Design review of an antibody Fv against a DUF86 domain-containing protein

The binder covers a largely helical face of a DUF86 domain-containing protein from Lentisphaerota, where hydrophobic patches lie among charged side chains and short loops. All structures and binding effects described here are predicted by computation, and none has been measured in a laboratory.

Target sequence, possibly a single domain of the protein: MNRDLDRIDHMLLSIEKILTITAVPYDEFMKSFEKQDAASLNFAILGEAAGRLSDEFRAGHPEIPWSSMIGMRNVLIHDYIKTDYRFIWEAAKKNLPSLKTELLKIRKSLS

Starting Fv: VH: EVQLVESGGGLVQPGGSLRLSCAASGFTFDDYGMTWVRQAPGKGLEWVSYISDDGIITYYADSVKGRFTISRDNSKNTLYLQMNSLRAEDTAVYYCARLGDPLFRYGLDVWGQGTLVTVSS VL: DIQMTQSPSSLSASVGDRVTITCQASQDFGGPLNWYQQKPGKAPKLLIYDNNKLQTGVPSRFSGSGSGTDFTFTISSLQPEDIATYYCQQRYEGYLTFGQGTKVEIK

Binder residues are marked HC for the heavy chain or LC for the light chain, and unmarked residues belong to the target. Numbering is sequential along each chain and follows no antibody scheme.

At the start, HC CDR2 lies against Tyr26, Asp84, Arg86 and Glu90. HC CDR3 reaches across Pro65, Ser68, Ala91 and Asn95, while the LC loops meet Ser67, Val75, Asp79 and Phe87. Each design is built on and compared with the parent sequence, the best one found up to that point.

Design 1. With glycine in place of HC Phe104 and histidine in place of LC Tyr95, the design ranks far lower. The phenylalanine at the tip of HC CDR3 rests on Pro65, Asn95 and Leu99, and the tyrosine hydrogen-bonds to Arg86. Neither replacement keeps a steady contact, and neighbouring HC Asp101 and HC Pro102 lose packing too. Removing the ring probably unsettles the loop, although the lost hydrogen bond may also matter.

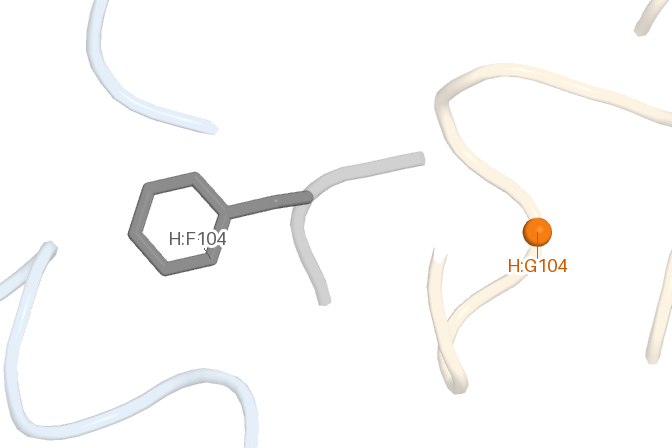
Glycine in place of HC Phe104, with the old binder laid onto the new pose and no target residue near enough to draw; close-ups show old side chains in gray, new ones in orange and target residues in blue. Only one of the repeated predictions is pictured each time, with dashes for its possible hydrogen bonds; only those that persist from model to model count as bonds in the text.

Design 2. Glutamate in place of HC Asp53, together with phenylalanine in place of HC Tyr106, makes predicted binding much weaker. The aspartate forms a salt bridge with Lys94, while the tyrosine has no lasting target contact. Both mutations are conservative, yet no reliable pose emerges, so contacts cannot explain the size of the drop.

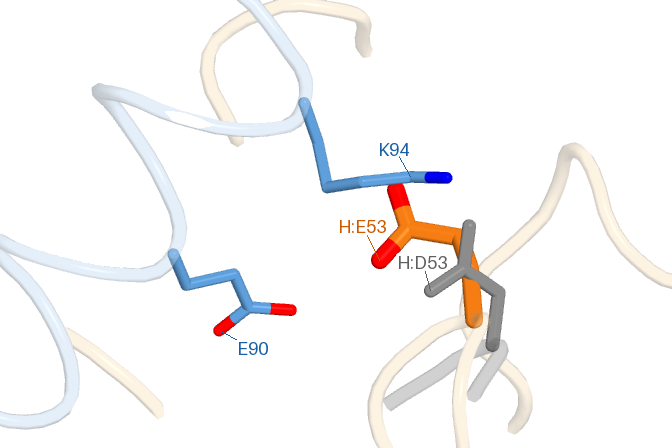
Glutamate in place of HC Asp53, beside target Glu90 and Lys94.

Design 3. Leucine in place of HC Phe104 and tyrosine in place of LC Phe29 give a far lower ranking. The original rings lie on separate patches, the HC one at Pro65 and the LC one at Val75, and the mutated binder cannot be placed with confidence. Leucine is hydrophobic but lacks a broad, flat face, which may matter here, though the two mutations cannot be separated.

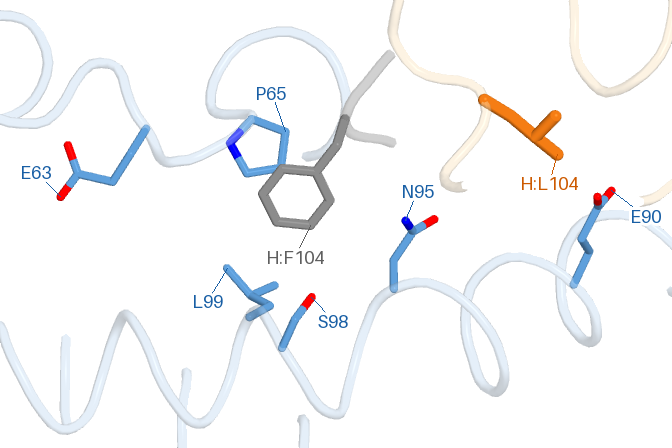
Leucine in place of HC Phe104, laid onto the parent pose near target Pro65, Asn95 and Leu99.

Design 4. This design has leucine in place of HC Asp53, alanine in place of HC Pro102 and valine in place of HC Phe104, and its predicted binding is much weaker. It gives up the charge that pairs with Lys94, the rigid proline against Phe87, Glu90 and Ala91, and the ring on Pro65. Its pose is uncertain, and any of these losses could be responsible.

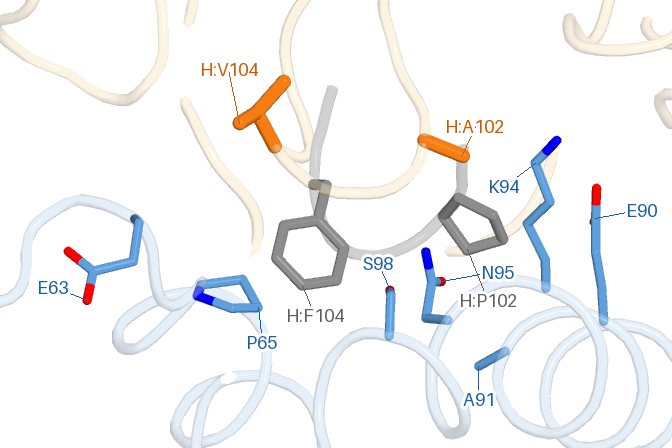
Alanine in place of HC Pro102 and valine in place of HC Phe104, laid onto the parent pose near target Pro65, Ala91 and Asn95.

Design 5. With tyrosine in place of HC Leu103, leucine in place of HC Phe104 and glutamate in place of LC Gly30, the ranking falls sharply. HC Leu103 nestles among Pro65, Ser68, Met72, Ala91 and Asn95, with backbone hydrogen bonds to Ser68 and Asn95. LC Gly30 only grazes Ser67 and Gly71. No dependable pose is found, but moving the aromatic ring one position earlier does not appear to compensate in this combination.

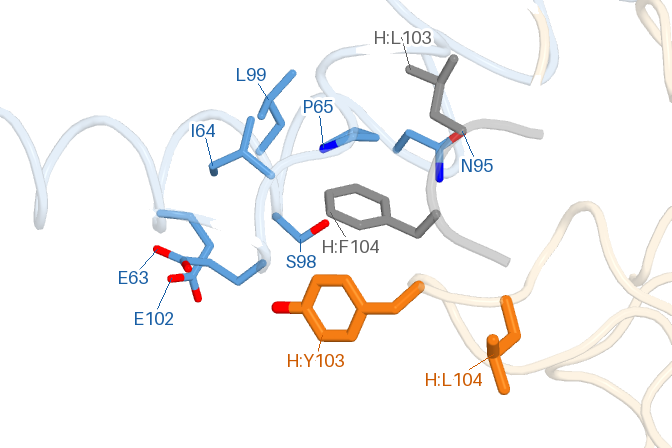
Tyrosine in place of HC Leu103 and leucine in place of HC Phe104, laid onto the parent pose near target Pro65, Asn95 and Leu99.

Design 6. Serine in place of HC Asp101 and leucine in place of LC Gly31 make predicted binding stronger. Serine keeps the hydrogen bond to Asn95, although the aspartate's packing on Lys94 and Asn95 is lost. Leucine covers Gly71 and Val75 from a position that had no steady contact. Nearby, LC Phe29 gains a backbone hydrogen bond to Asn74 and packing on His78, and LC Pro32 settles on Ser67. A closer fit of LC CDR1 is the likely benefit, though neither mutation is tested alone. Both enter the parent sequence.

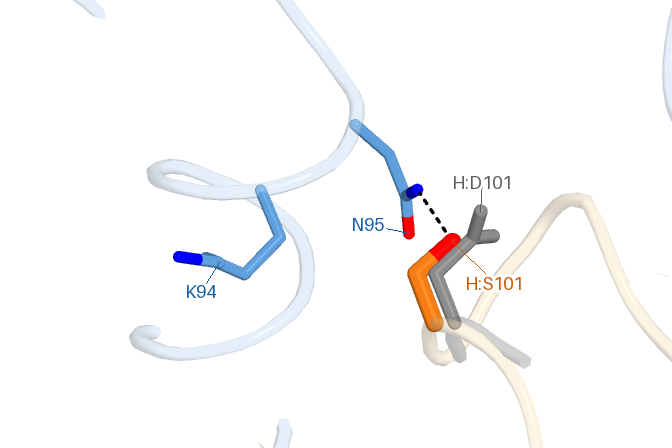
Serine in place of HC Asp101, beside target Lys94 and Asn95.

Design 7. Carrying arginine in place of HC Ser101 and alanine in place of LC Gly30, the design ranks far below the parent sequence. Serine bonds to Asn95, and the glycine skims Ser67, Gly71 and Asn74. Arginine would put a bulky positive group near Lys94, and alanine may restrict the backbone of LC CDR1. Without a trustworthy pose, both explanations are tentative.

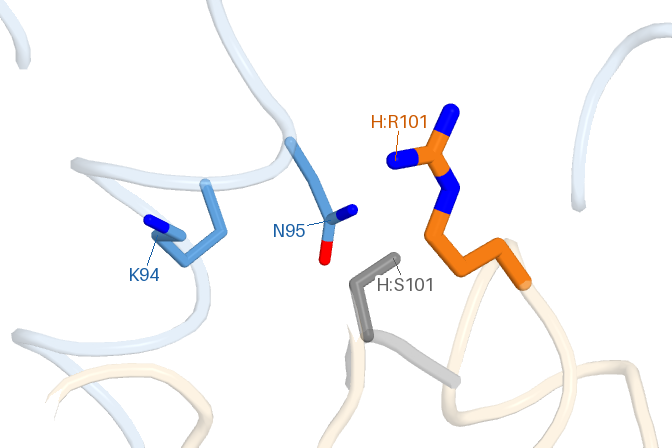
Arginine in place of HC Ser101, laid onto the parent pose beside target Lys94 and Asn95.

Design 8. Glutamate in place of HC Pro102 and leucine in place of HC Phe104 leave predicted binding far weaker. The pair removes both the proline that leans on Phe87, Glu90 and Ala91 and the ring that covers Pro65, Asn95 and Leu99. The binder's position becomes uncertain, so the share of each mutation is unknown.

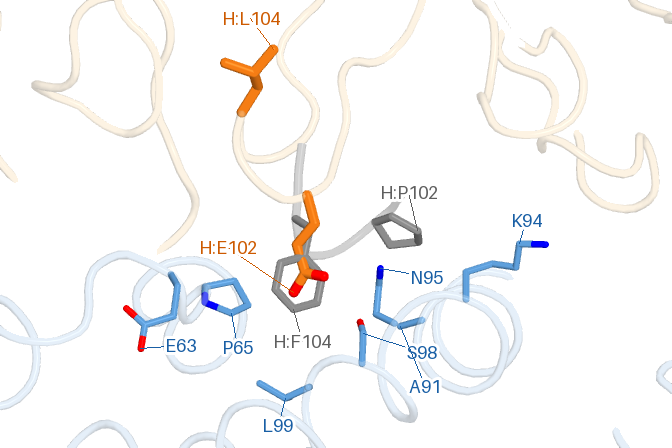
Glutamate in place of HC Pro102 and leucine in place of HC Phe104, laid onto the parent pose near target Pro65, Lys94 and Asn95.

Design 9. With tyrosine in place of HC Ile57, aspartate in place of HC Tyr59 and glutamine in place of LC Pro32, the design ranks much lower. The isoleucine fits against Tyr26, Arg86 and Glu90, the tyrosine hydrogen-bonds to Asp84 and the Phe87 backbone, and the proline rests on Ser67 and Ser68. No convincing pose remains. Aspartate is probably too short to stand in for tyrosine, and it would bring a like charge toward Asp84.

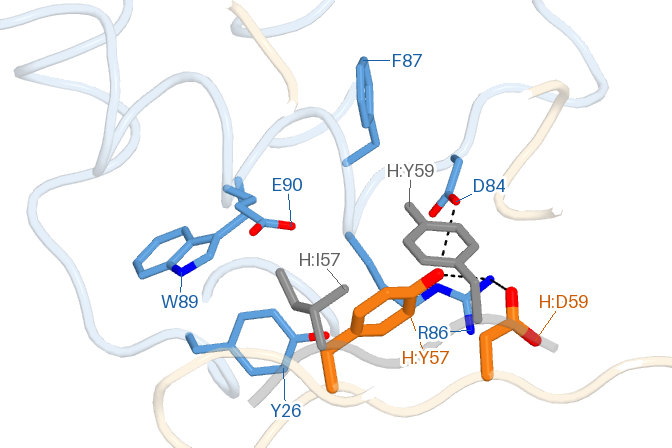
Tyrosine in place of HC Ile57 and aspartate in place of HC Tyr59, near target Tyr26, Asp84, Arg86 and Glu90.

Design 10. Predicted binding with asparagine in place of both HC Pro102 and LC Gly94 is weaker. LC Asn94 packs against Phe87 and hydrogen-bonds to Glu90, where glycine hardly made contact. However, HC Asn102 only brushes Asn95, abandoning the proline's patch, and LC Glu93 loses its hold on Val75 and Asp84. The losses seem to outweigh the new bond, and the parent sequence stays as it is.

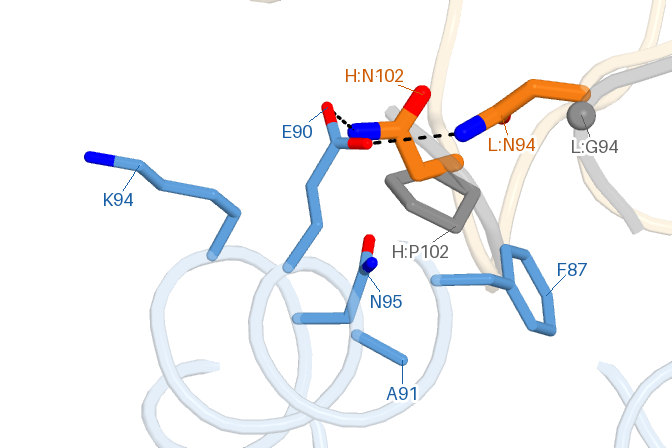
Asparagine in place of HC Pro102 and LC Gly94, near target Phe87, Glu90 and Asn95.

Design 11. Tyrosine in place of LC Phe29 and methionine in place of LC Glu93 raise the ranking. Tyrosine keeps the contacts with Asn74 and Val75 and trades His78 for Asp79, to which its hydroxyl can donate a hydrogen bond. Methionine preserves the packing on Val75, Asp84 and Phe87, giving up a hydrogen bond to the Asp84 backbone but removing a negative charge beside that aspartate. Either could help, and both are carried forward. The same tyrosine appears in design 3, which suggests that HC Leu104 is the problem there.

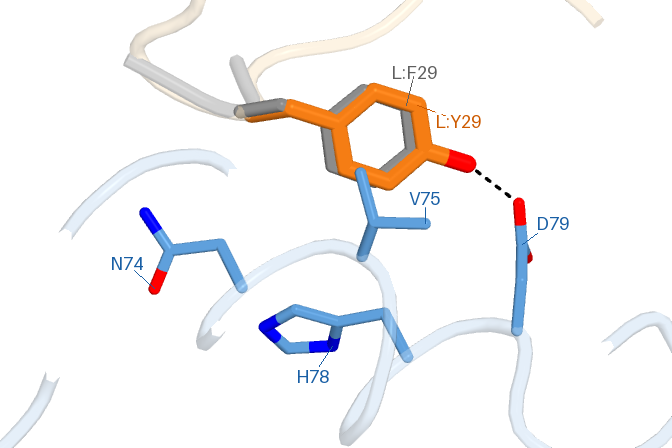
Tyrosine in place of LC Phe29, beside target Asn74, Val75, His78 and Asp79.

Design 12. Lysine in place of HC Phe104, paired with tryptophan in place of LC Tyr92, ranks far lower. Lysine leaves Pro65 and scarcely reaches Asn95, as might be expected of a charged side chain on a partly hydrophobic patch. Tryptophan keeps Val75 and adds Lys82 but loses the hydrogen bond to Asp79. A new contact between LC Met93 and Thr83 does not make up the difference.

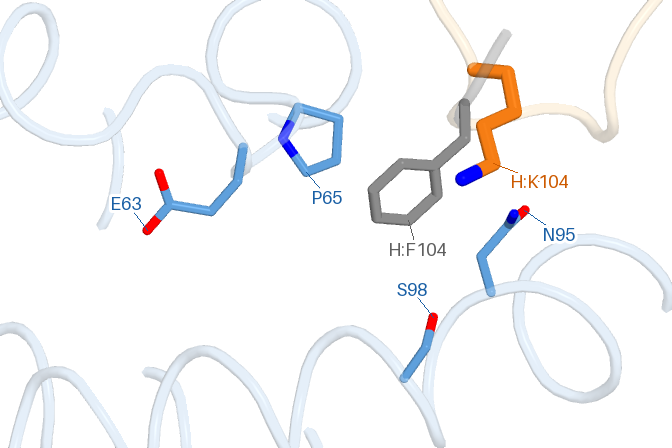
Lysine in place of HC Phe104, near target Glu63, Pro65, Asn95 and Ser98.

Design 13. With methionine in place of HC Leu103 and leucine in place of HC Phe104, predicted binding is much weaker. Both side chains remain hydrophobic, yet the methionine makes only glancing contact with Pro65 and Asn95, and the leucine with Asn95. The backbone hydrogen bonds from HC position 103 disappear, although LC Met93 again picks up Thr83. Hydrophobicity alone seems insufficient to seat the loop tip.

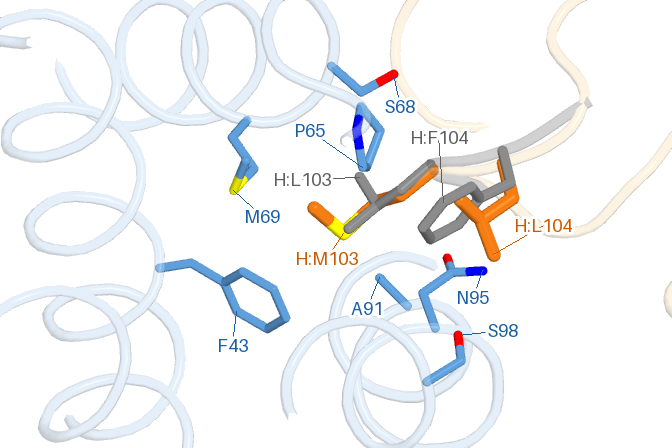
Methionine in place of HC Leu103 and leucine in place of HC Phe104, near target Pro65, Ser68, Ala91 and Asn95.

Design 14. Glutamate in place of HC Pro102 and leucine in place of HC Phe104, now on the updated parent sequence, again rank far lower. The binder shifts, leaving the glutamate at the fringe of Asn95 and Ser98 and the leucine without a stable contact. HC Ser101 loses its bond to Asn95, and HC Leu103 lets go of Pro65 and its bond to Ser68. The LC mutations from design 11 do not rescue this pair.

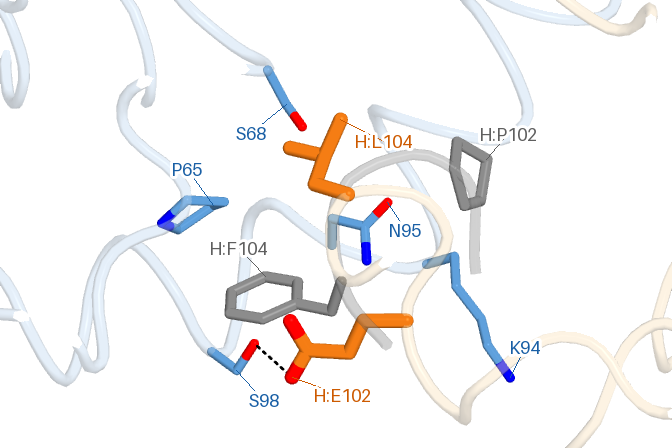
Glutamate in place of HC Pro102 and leucine in place of HC Phe104, with the old binder laid onto the new pose near target Pro65, Ser68 and Asn95.

Design 15. Glutamate in place of HC Pro102, methionine in place of HC Leu103 and leucine in place of LC Tyr92 yield stronger predicted binding. The glutamate has no steady contact, but the loop tip rearranges. Methionine lies along Pro65, Ser98, Leu99 and Glu102, while HC Phe104 takes over the packing and backbone hydrogen bond at Ser68 and reaches Phe43. LC Leu92 keeps Val75 without the bond to Asp79. HC Ser101 also loses a hydrogen bond to Asn95, and LC Asp50 one to Ser67. Both HC mutations rank poorly when accompanied by HC Leu104, so their value probably depends on having the ring to reposition. All three mutations are kept.

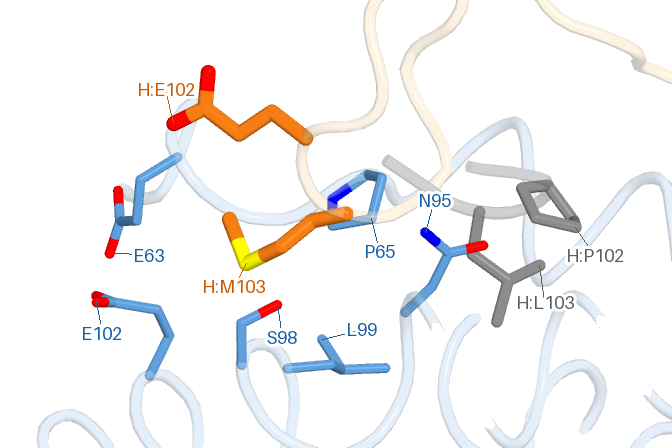
Glutamate in place of HC Pro102 and methionine in place of HC Leu103, with the old binder laid onto the new pose near target Pro65, Ser98, Leu99 and Glu102.

Design 15 is the best overall, combining its own mutations with those of designs 6 and 11. It ranks far higher than the starting Fv, and its interface is predicted with confidence.

Final Fv: VH: EVQLVESGGGLVQPGGSLRLSCAASGFTFDDYGMTWVRQAPGKGLEWVSYISDDGIITYYADSVKGRFTISRDNSKNTLYLQMNSLRAEDTAVYYCARLGSEMFRYGLDVWGQGTLVTVSS VL: DIQMTQSPSSLSASVGDRVTITCQASQDYGLPLNWYQQKPGKAPKLLIYDNNKLQTGVPSRFSGSGSGTDFTFTISSLQPEDIATYYCQQRLMGYLTFGQGTKVEIK

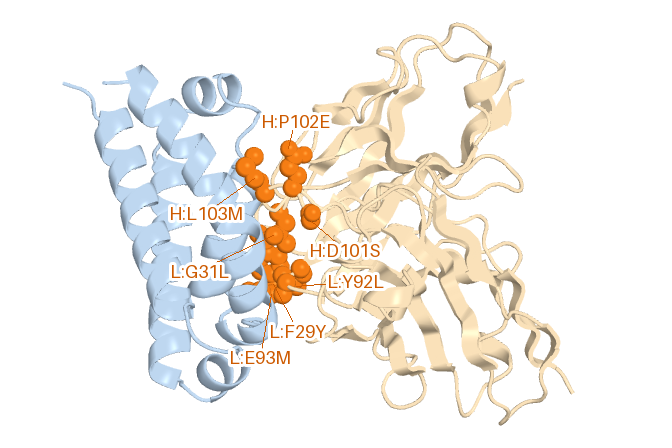
The final complex, with the target in pale blue, the binder in pale orange and the side chains that differ from the start as orange spheres.

The predictions favor a phenylalanine at HC position 104, seated among Phe43, Pro65, Ser68, Ala91, Asn95 and Leu96, with a flexible hydrophobic neighbour such as HC Met103 reaching Leu99. Every design that replaces this ring with glycine, valine, leucine or lysine ranks far lower, although each also carries other mutations. Beside Asn95, they favor a small hydrogen-bonding residue such as HC Ser101.

Around Gly71, Val75 and Phe87, the predictions favor hydrophobic cover from LC Leu31, LC Leu92 and LC Met93, with LC Tyr29 bonding to Asp79. The rest of the interface is carried by unchanged residues: HC Ile56 and HC Ile57 on Tyr26, LC Pro32 on Ser67 and Ser68, and hydrogen bonds from HC Tyr50 to Glu90, HC Tyr59 to Asp84 and LC Tyr95 to Arg86. On this evidence, the things to avoid are losing the HC Phe104 ring, placing a bulky positive side chain beside Lys94 and pointing an acidic one at Asp84.